Student: The target is a saposin B-type domain-containing protein from Ovalentaria: FNPVCTLCMLFIKKLEALLPQNMTEDTIIKVMDEVCHLLPKSYKDQCDDFVEKYGAQIVEFLMSSAAPYTICSLLHLCLFEEKPAEGWSHVSYKQIWSFV

The starting binder is a nanobody: QVQLQESGGGLVQAGGSLRLSCAASGNVTRIITMGWYRQAPGKEREFVASIKRSGKTNYADSVKGRFTISRDNAKNTVYLQMNSLKPEDTAVYYCAVKVMRVGSGGGEPDYWGQGTQVTVSS

This is the structural model for those sequences.
């Protein structure tokens, strides 16, 4: 995995765990501020930059009811669909999401 | 949709101090970074200092150790404490903010204040 994909998956997984069911834009933004503090210390600086660069798109995807496990692919940060092999395409992004 | 109002500029002798303030109003929920730029006559606008919502700061080399940026998130206000002022610090100082928005690819500010004049006499 590349570092940006790994950070995105960690971030979105933590974000999903903290979001209430009745999401609003303000609630998503407040929770995103908290997520960077919950990641391992080695990611904190990268997390600030990640939120600055991708935060608005993440808010839009969540407000459009995109499934959280798809967001890192929608941002083009995790590229597991780039070369689907027969019989292996179903073993790609979703399995990795469950592992991290 | 963010309005910025600077205050605290003026005339001061070299070696003196000034404190600038900038209050943000409007749609302030998406403000990520607040900061200060300055522009002297005949020169390009230059970065002075910035502070993220987390409190992390960044300074231009020319002001490190003399200027201190801070923010009050509850009031959506950023401050610049300027000590040991030099004639070279004379400029119009602009408050600036960066907001979380789609298409924001750089570190460039999205909204600017009107500017406040700082004049340091020798």
């Amino acid at each position: 995995f590349n570092p940006v994909c790994t950070l995105c998956m960690l971030f979105i997984k933590k974000l999903e765990a903290l979001l209430p069911q009745n999401m609003t834009e303000d609630t998503i933004i407040k929770v995103m501020d908290e997520v960077c503090h919950l990641l391992p210390k080695s990611y904190k600086d990268q997390c600030d930059d990640f939120v600055e660069k991708y935060g608005a798109q993440i808010v839009e995807f969540l407000m459009s009811s995109a499934a959280p496990y798809t967001i890192c692919s929608l941002l083009h940060l995790c590229l597991f669909e780039e070369k689907p092999a027969e019989g292996w395409s179903h073993v790609s992004y979703k399995q990795i999401w469950s592992f991290v | 949709q963010v309005q910025l109002q600077e205050s605290g500029g003026g005339l001061v002798q070299a070696g003196g101090s000034l404190r600038l303030s900038c209050a943000a109003s409007g749609n302030v929920t998406r403000i990520i970074t607040m900061g200060w730029y300055r522009q002297a006559p005949g020169k390009e606008r230059e970065f002075v200092a910035s502070i993220k919502r987390s409190g992390k700061t960044n300074y231009a080399d020319s002001v490190k150790g003399r200027f201190t940026i801070s923010r009050d998130n509850a009031k959506n206000t950023v401050y610049l404490q300027m000590n040991s002022l030099k004639p070279e610090d004379t400029a119009v100082y602009y408050c600036a903010v960066k907001v979380m928005r789609v298409g924001s690819g750089g570190g460039e500010p999205d909204y600017w204040g009107q500017g406040t004049q700082v004049t340091v006499s020798s």

How does it sit, numbering each chain sequentially?

Tutor: The structures here are computed, so every binding effect is a prediction rather than a measurement. The binder lies against acid-rich helices. In CDR1, Arg30 forms a salt bridge with target Glu25, and Ile32 touches target Glu52. In CDR2, Lys52 pairs with target Asp49 and Glu52, Arg53 with target Asp33, and Lys56 with target Asp45. CDR3 makes contact through Lys98, Met100 and Val102.

Student: Binder Arg53 pairs with target Asp33, while Ser54 and Arg101 graze target Asp48 and Ala56, respectively. Verdict on p.Arg53Tyr, p.Ser54Thr and p.Arg101Lys?

Tutor: Predicted to be detrimental relative to the start. No reliable pose emerges, though losing the positive charge beside target Asp33 may contribute.

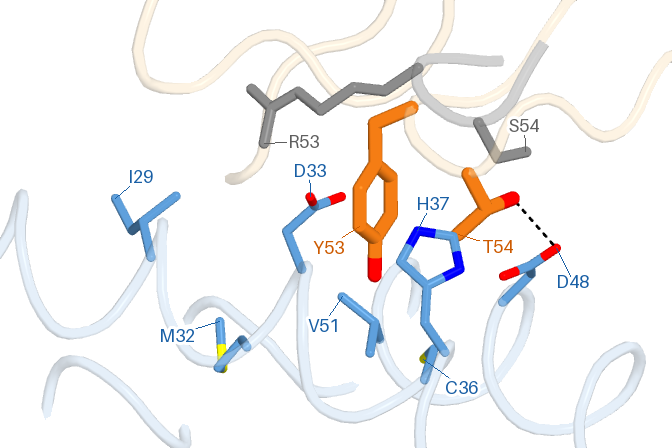
Edits p.Arg53Tyr and p.Ser54Thr near target Asp33 and Asp48, with old side chains gray, new ones orange and target residues blue. In every panel, a dashed line is a polar contact in that particular model; a bond that most other predictions lack is treated as absent in the text.

Student: How would you rate p.Arg53Ser alone, replacing that same partner of target Asp33?

Tutor: Most likely harmful. The placement is uncertain, but short, neutral serine cannot form a salt bridge, which suggests the charge matters.

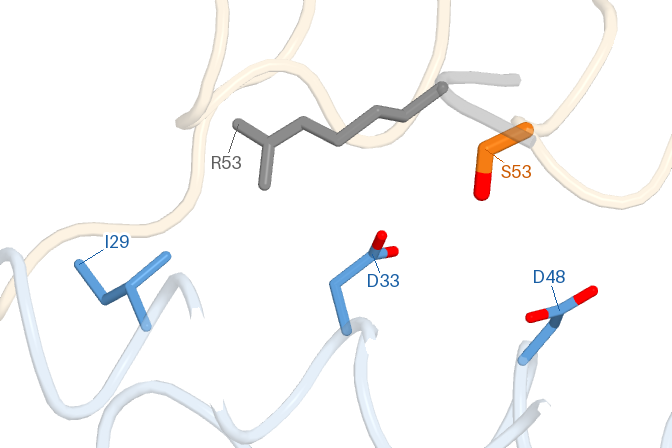
Edit p.Arg53Ser near target Ile29, Asp33 and Asp48.

Student: Which way does binding move with p.Thr29Phe, p.Arg53Lys and p.Pro109Tyr? Besides Arg53's bridge, Thr29 brushes target Asp26 and Ile29, and Pro109 has no lasting contact.

Tutor: Upward, as modelled, making this the running best. The pose shifts: Phe29 lies against target Asp26, Ile29 and Lys30, and Lys53 keeps the bridge to target Asp33. Binder Arg30 gains target Asp26, and Lys56 takes over target Asp49 from Lys52. Broader packing with charge preserved may explain the gain.

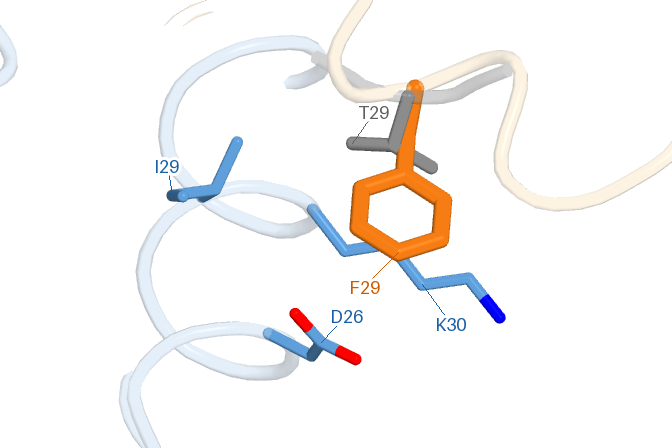
Edit p.Thr29Phe near target Asp26, Ile29 and Lys30, with the old binder overlaid on the new pose.

Student: Would p.Arg30Gln, p.Lys56Glu and p.Arg101Lys disrupt binding? Arg30 bridges target Glu25 and Asp26, Lys56 bridges target Asp49, and Arg101 skims target Ala56.

Tutor: Yes, predicted binding suffers badly, with no dependable pose. Removing one positive charge and reversing another probably sacrifices attraction and adds repulsion.

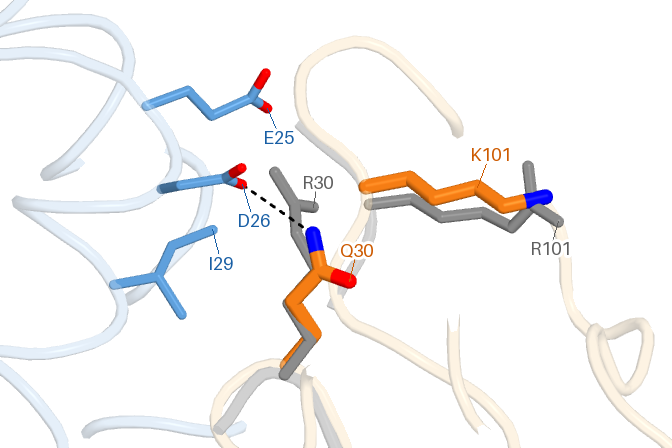
Edits p.Arg30Gln and p.Arg101Lys, with target Glu25, Asp26 and Ile29.

Student: Do p.Ser54Arg and p.Lys56Arg favour binding or disfavour it? Ser54 lightly meets target Asp45, Asp48 and Asp49, the last being Lys56's partner.

Tutor: They favour it in the model, and both carry forward. Arg54 bridges target Asp33 and Asp48, rests against target Cys36 and Lys44, and hydrogen-bonds to target His37. Arg56 keeps target Asp49 and touches target Asp45, while binder Lys52 and Lys98 gain salt bridges. Arginine's reach and broad charged tip plausibly suit these spaced acids, though neither edit is isolated.

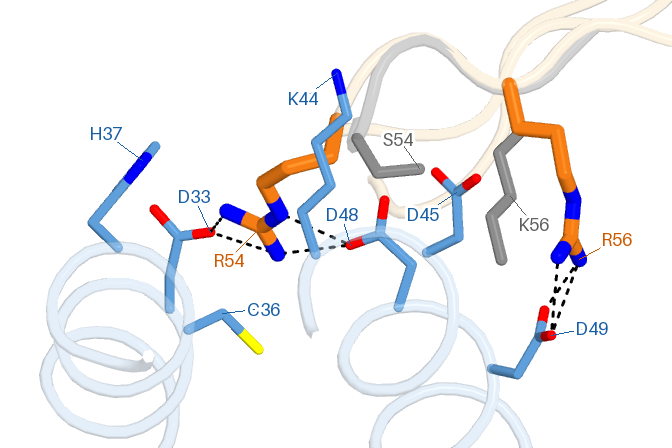
Edits p.Ser54Arg and p.Lys56Arg near target Asp33, Asp48 and Asp49, with the old binder overlaid on the new pose.

Student: Is the effect of p.Ile32Leu, p.Gly55Arg and p.Arg56Pro positive, negative or null? Ile32 touches target Glu52, Gly55 grazes target Asp48, and Arg56 bridges target Asp49.

Tutor: Negative for predicted affinity. Leu32 keeps its contact and Arg55 bridges target Asp45, but Pro56 loses touch. The new bridge may not repay the lost one, and proline may strain the loop.

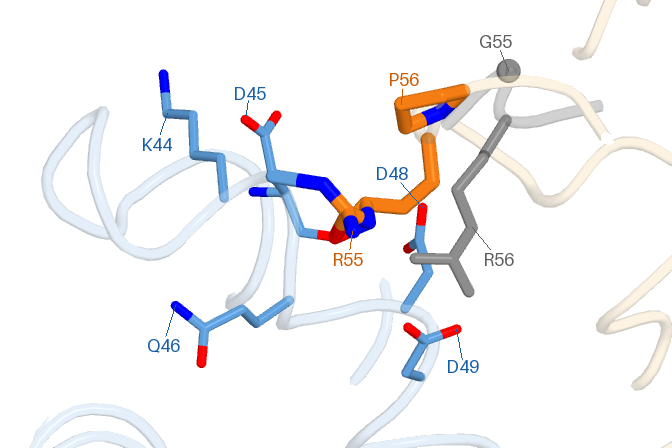
Edits p.Gly55Arg and p.Arg56Pro near target Asp45, Asp48 and Asp49.

Student: Verdict on p.Arg30Lys, p.Arg54Lys and p.Gly103Ala? Arg30 pairs with target Glu25 and Asp26, Arg54 with target Asp33 and Asp48, and Gly103's backbone hydrogen-bonds to target Glu60.

Tutor: Strongly detrimental, by prediction, and no trustworthy pose results. Charge is unchanged, so arginine's shape or glycine's flexibility may matter.

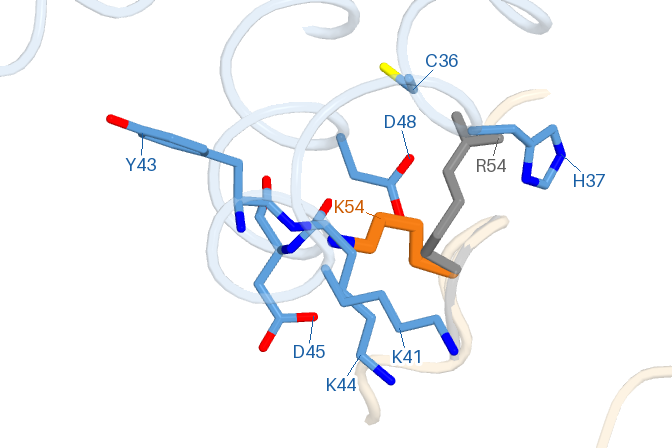
Edit p.Arg54Lys near target His37, Lys44 and Asp48, with the variant overlaid on the earlier pose.

Student: How does p.Met100Leu rate? Met100 nestles against target Ile29, Met32, Gly55 and Ala56.

Tutor: Beneficial, the prediction says, so it joins the running best. Leu100 keeps those neighbours except target Met32. The contacts don't explain the gain, though a less flexible hydrophobic side chain may cost less to hold still.

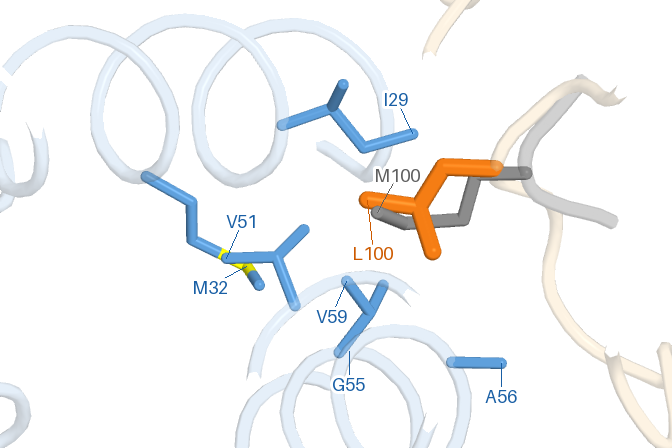
Edit p.Met100Leu near target Ile29, Met32, Gly55 and Ala56.

Student: Which direction for p.Met34Thr, p.Lys98Tyr and p.Arg101Glu? Met34 lacks a stable contact, Lys98 bridges target Glu52, and Arg101 brushes target Glu25 and Ala56.

Tutor: Steeply downward, as computed. Thr34 and Glu101 sit much like their predecessors. Tyr98 touches target Glu52 without a bridge, and binder Lys52 loses its bridge to target Asp49. Lost charge pairing seems a likely cause.

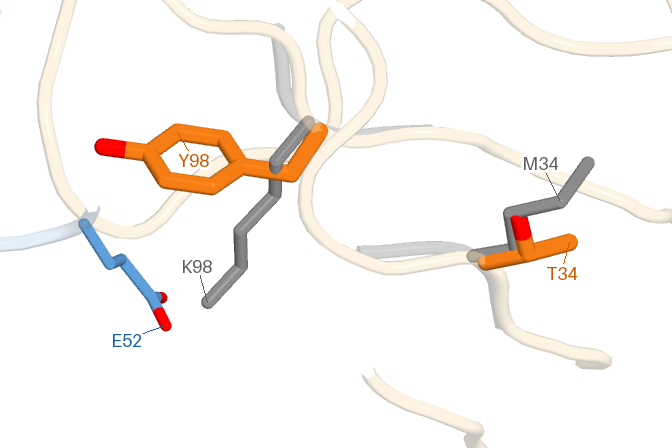
Edits p.Lys98Tyr and p.Met34Thr, with target Glu52.

Student: Would just p.Lys98Tyr and p.Arg101Glu, starting from those same contacts, disrupt binding?

Tutor: Yes, severe disruption is predicted, and the pose is unresolved. Keeping binder Met34 offers no rescue, which points toward this pair.

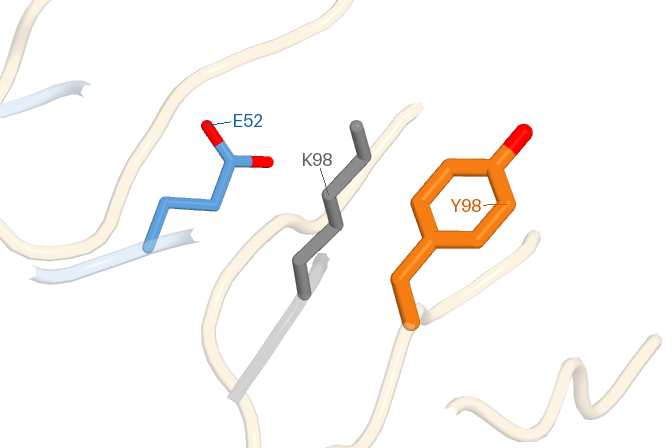
Edit p.Lys98Tyr beside target Glu52.

Student: Do p.Ile32Val, p.Arg101Glu and p.Asp110Gln favour binding or disfavour it? Ile32 meets target Glu52, Arg101 skims target Glu25 and Ala56, and Asp110 has no regular partner.

Tutor: They favour modelled binding and become the running best. Val32 still meets target Glu52, Glu101 grazes target Ala56, and Gln110 stays unengaged. Binder Leu100 gains target Val51, perhaps reflecting a closer fit, but no single edit earns the credit. Glu101 is tolerated here, casting suspicion on Tyr98 earlier.

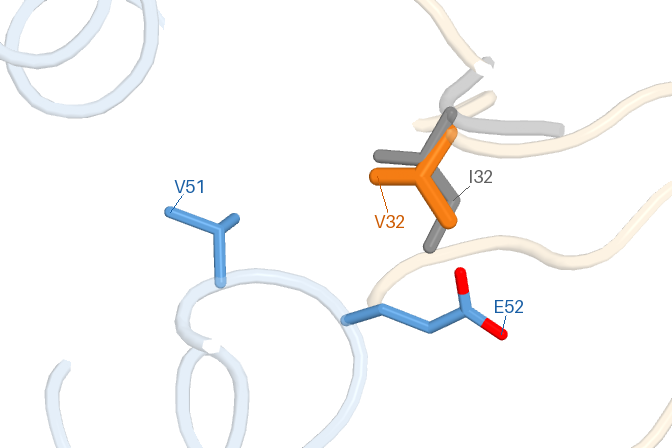
Edit p.Ile32Val near target Val51 and Glu52.

Student: Are p.Arg30Ala and p.Lys98Arg positive, negative or null together? Arg30 bridges target Glu25 and Asp26, and Lys98 bridges target Glu52.

Tutor: Strongly negative for expected affinity, without a credible pose. Alanine cannot make Arg30's bridges, a plausible cause, although Arg98 might also fit poorly.

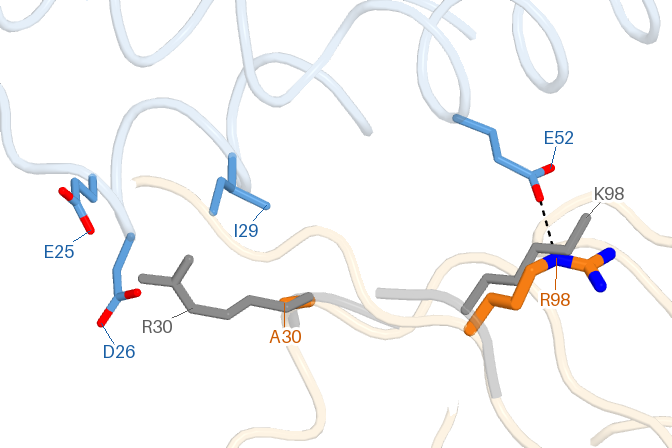
Edits p.Arg30Ala and p.Lys98Arg, with target Glu25, Asp26 and Glu52.

Student: Verdict on p.Ser104Arg, p.Gly106Pro and p.Glu108Thr? Gly106 brushes target Glu52 and Lys53, and the others make no persistent contact.

Tutor: Highly detrimental in the model. Pro106 meets target Lys53, while Arg104 and Thr108 remain unengaged. Binder Arg54 loses a hydrogen bond to target Asp33's backbone, and Lys98 loses packing against target Glu52. The harm may be indirect, as these changes hardly explain its size.

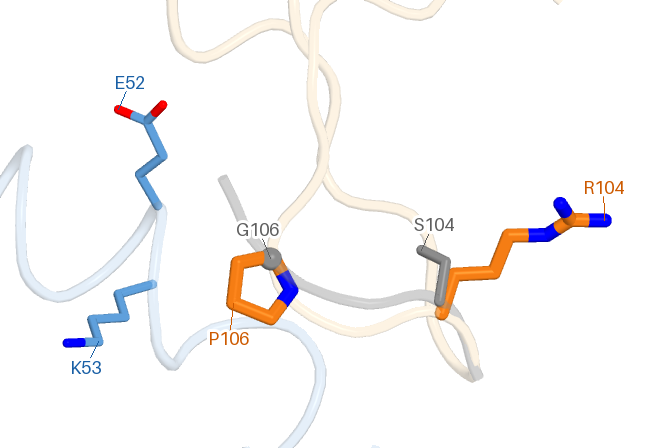
Edits p.Gly106Pro and p.Ser104Arg, with target Glu52 and Lys53.

Student: How would you rate p.Val32Leu, p.Arg54Ser and p.Gly106Ser? Val32 touches target Glu52, Gly106 grazes it, and Arg54 bridges target Asp33 and Asp48.

Tutor: Harmful, by prediction. Leu32 adds target Val51, Ser106 meets target Lys53, and Ser54 hydrogen-bonds to target Asp45 and Asp48. These contacts probably cannot replace arginine's salt bridges.

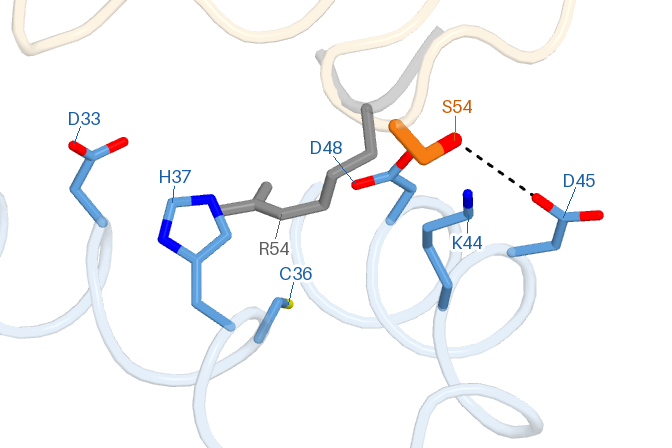
Edit p.Arg54Ser near target Asp33, Asp45 and Asp48.

Student: Binder Val28 and Glu108 have no consistent target partners. Does binding move either way with p.Val28Thr and p.Glu108Thr?

Tutor: No clear change is predicted, so the running best stays. Thr108 hydrogen-bonds to target Glu52's backbone, and Gly103's backbone to target Glu60, but reduced packing by binder Lys98 and Leu100 may offset that.

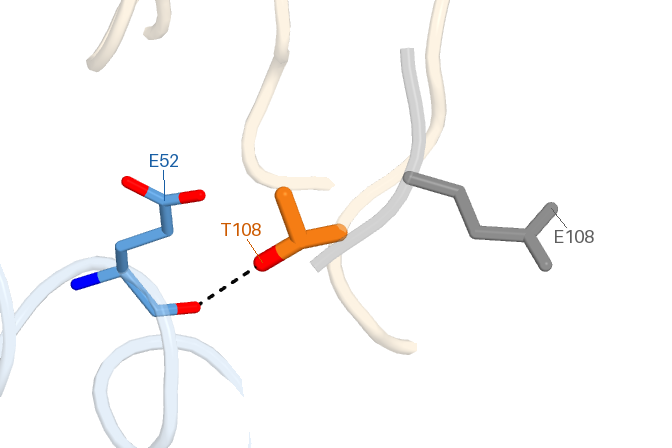
Edit p.Glu108Thr near target Glu52, with the old binder overlaid on the new pose.

Student: Would p.Thr33Val, p.Arg54Lys and p.Val102Leu disrupt binding? Thr33 hydrogen-bonds to target Glu52, Arg54 bridges target Asp33 and Asp48, and Val102 touches target Glu25, Val59 and Glu60.

Tutor: Yes, greatly, as modelled. Leu102 keeps the same neighbours, but Val33 cannot make the hydrogen bond, and Lys54 reaches target His37 while forming neither bridge. Either polar loss could contribute.

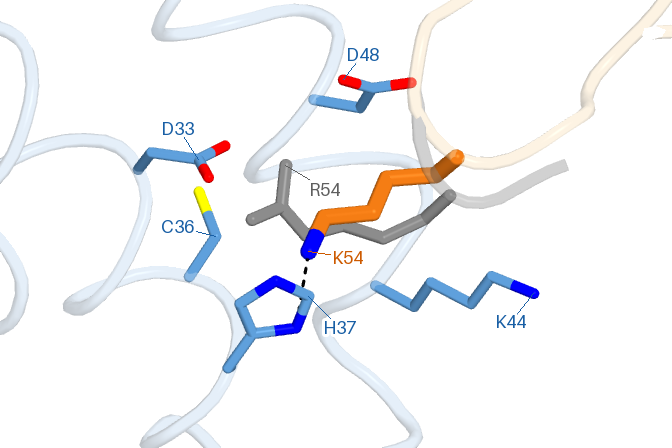
Edit p.Arg54Lys near target Asp33, His37 and Asp48.

Student: Does p.Gly106Pro alone favour binding or disfavour it? Gly106 skims target Glu52 and Lys53.

Tutor: Neither, the prediction suggests, and it isn't kept. Pro106 rests against target Lys53 to little effect. The earlier loss involving this proline may therefore reflect binder Arg104 or the combination.

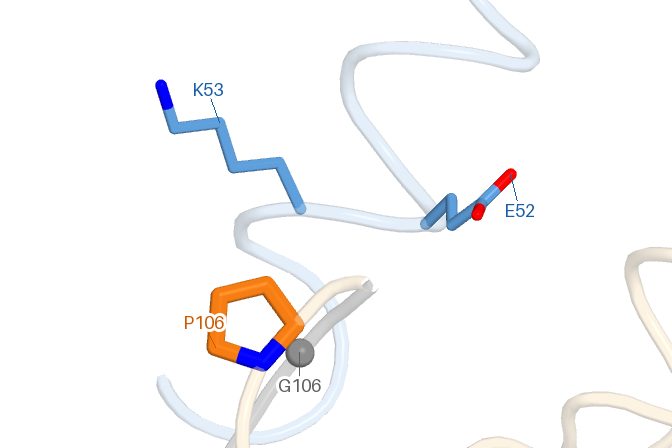
Edit p.Gly106Pro near target Glu52 and Lys53.

Student: Positive, negative or null for p.Lys98Leu with p.Gly107Ser? Lys98 lies against target Glu52 and bridges it, while Gly107 just brushes it.

Tutor: Negative for computed affinity. Ser107 has no lasting contact, and Leu98 keeps the packing without the charge, suggesting packing alone is insufficient.

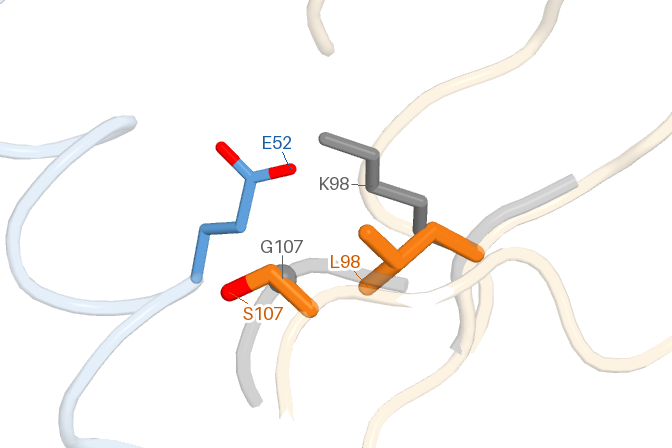
Edits p.Lys98Leu and p.Gly107Ser, with target Glu52.

Student: Verdict on p.Lys98Tyr alone, replacing that same partner of target Glu52?

Tutor: Predicted to be very detrimental. Tyr98 touches target Glu52 and hydrogen-bonds to its backbone, but the salt bridge is gone. This isolates the edit, and a bulky neutral ring seems a poor substitute for lysine.

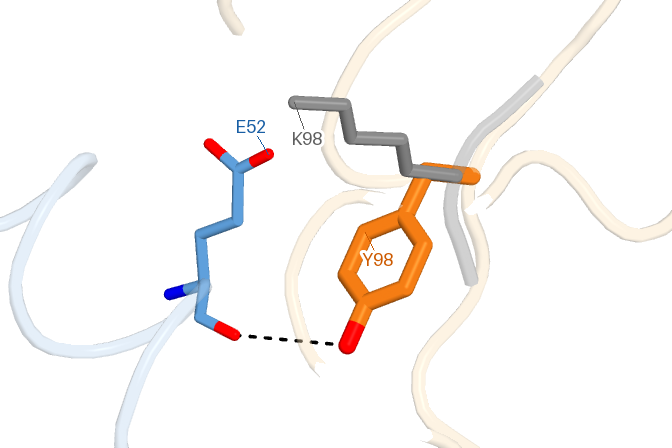
Edit p.Lys98Tyr beside target Glu52.

Student: Which design is best overall?

Tutor: The one carrying p.Thr29Phe, p.Ile32Val, p.Arg53Lys, p.Ser54Arg, p.Lys56Arg, p.Met100Leu, p.Arg101Glu and p.Asp110Gln. It has a confidently modelled interface and is predicted to bind far better than the start: QVQLQESGGGLVQAGGSLRLSCAASGNVFRIVTMGWYRQAPGKEREFVASIKKRGRTNYADSVKGRFTISRDNAKNTVYLQMNSLKPEDTAVYYCAVKVLEVGSGGGEYQYWGQGTQVTVSS

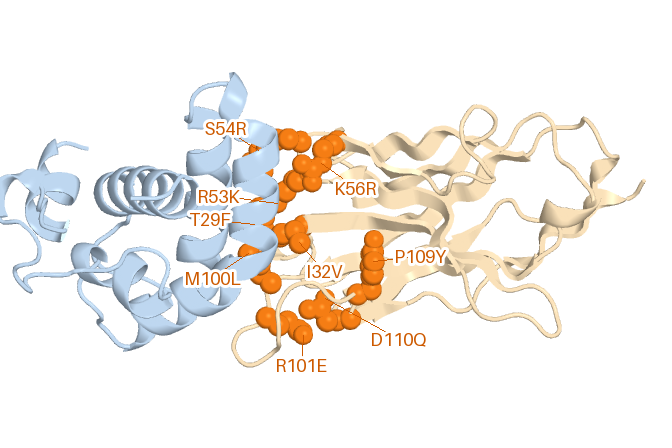
The final complex, with the target pale blue, the binder pale orange and side chains differing from the start as orange spheres.

Student: So what does this target want from a binder?

Tutor: The predictions favour positive side chains placed against particular acids: Arg30 at target Glu25 and Asp26, Lys52 at target Asp49 and Glu52, Lys53 at target Asp33, Arg54 between target Asp33 and Asp48, Arg56 at target Asp49, and Lys98 at target Glu52. Lysine serves at binder position 53, whereas 54 appears to need arginine.

They also favour aromatic Phe29 against target Lys30, compact Val32 and hydrogen-bonding Thr33 at target Glu52, and hydrophobic Leu100 and Val102 along the target surface around Ile29, Val51 and Val59.

They argue against neutralising or reversing the bridging charges, most directly at binder positions 53 and 98, since the other evidence comes from combined edits. Extra positive charge elsewhere brings no assured gain in the models, so its placement seems to matter more than its amount.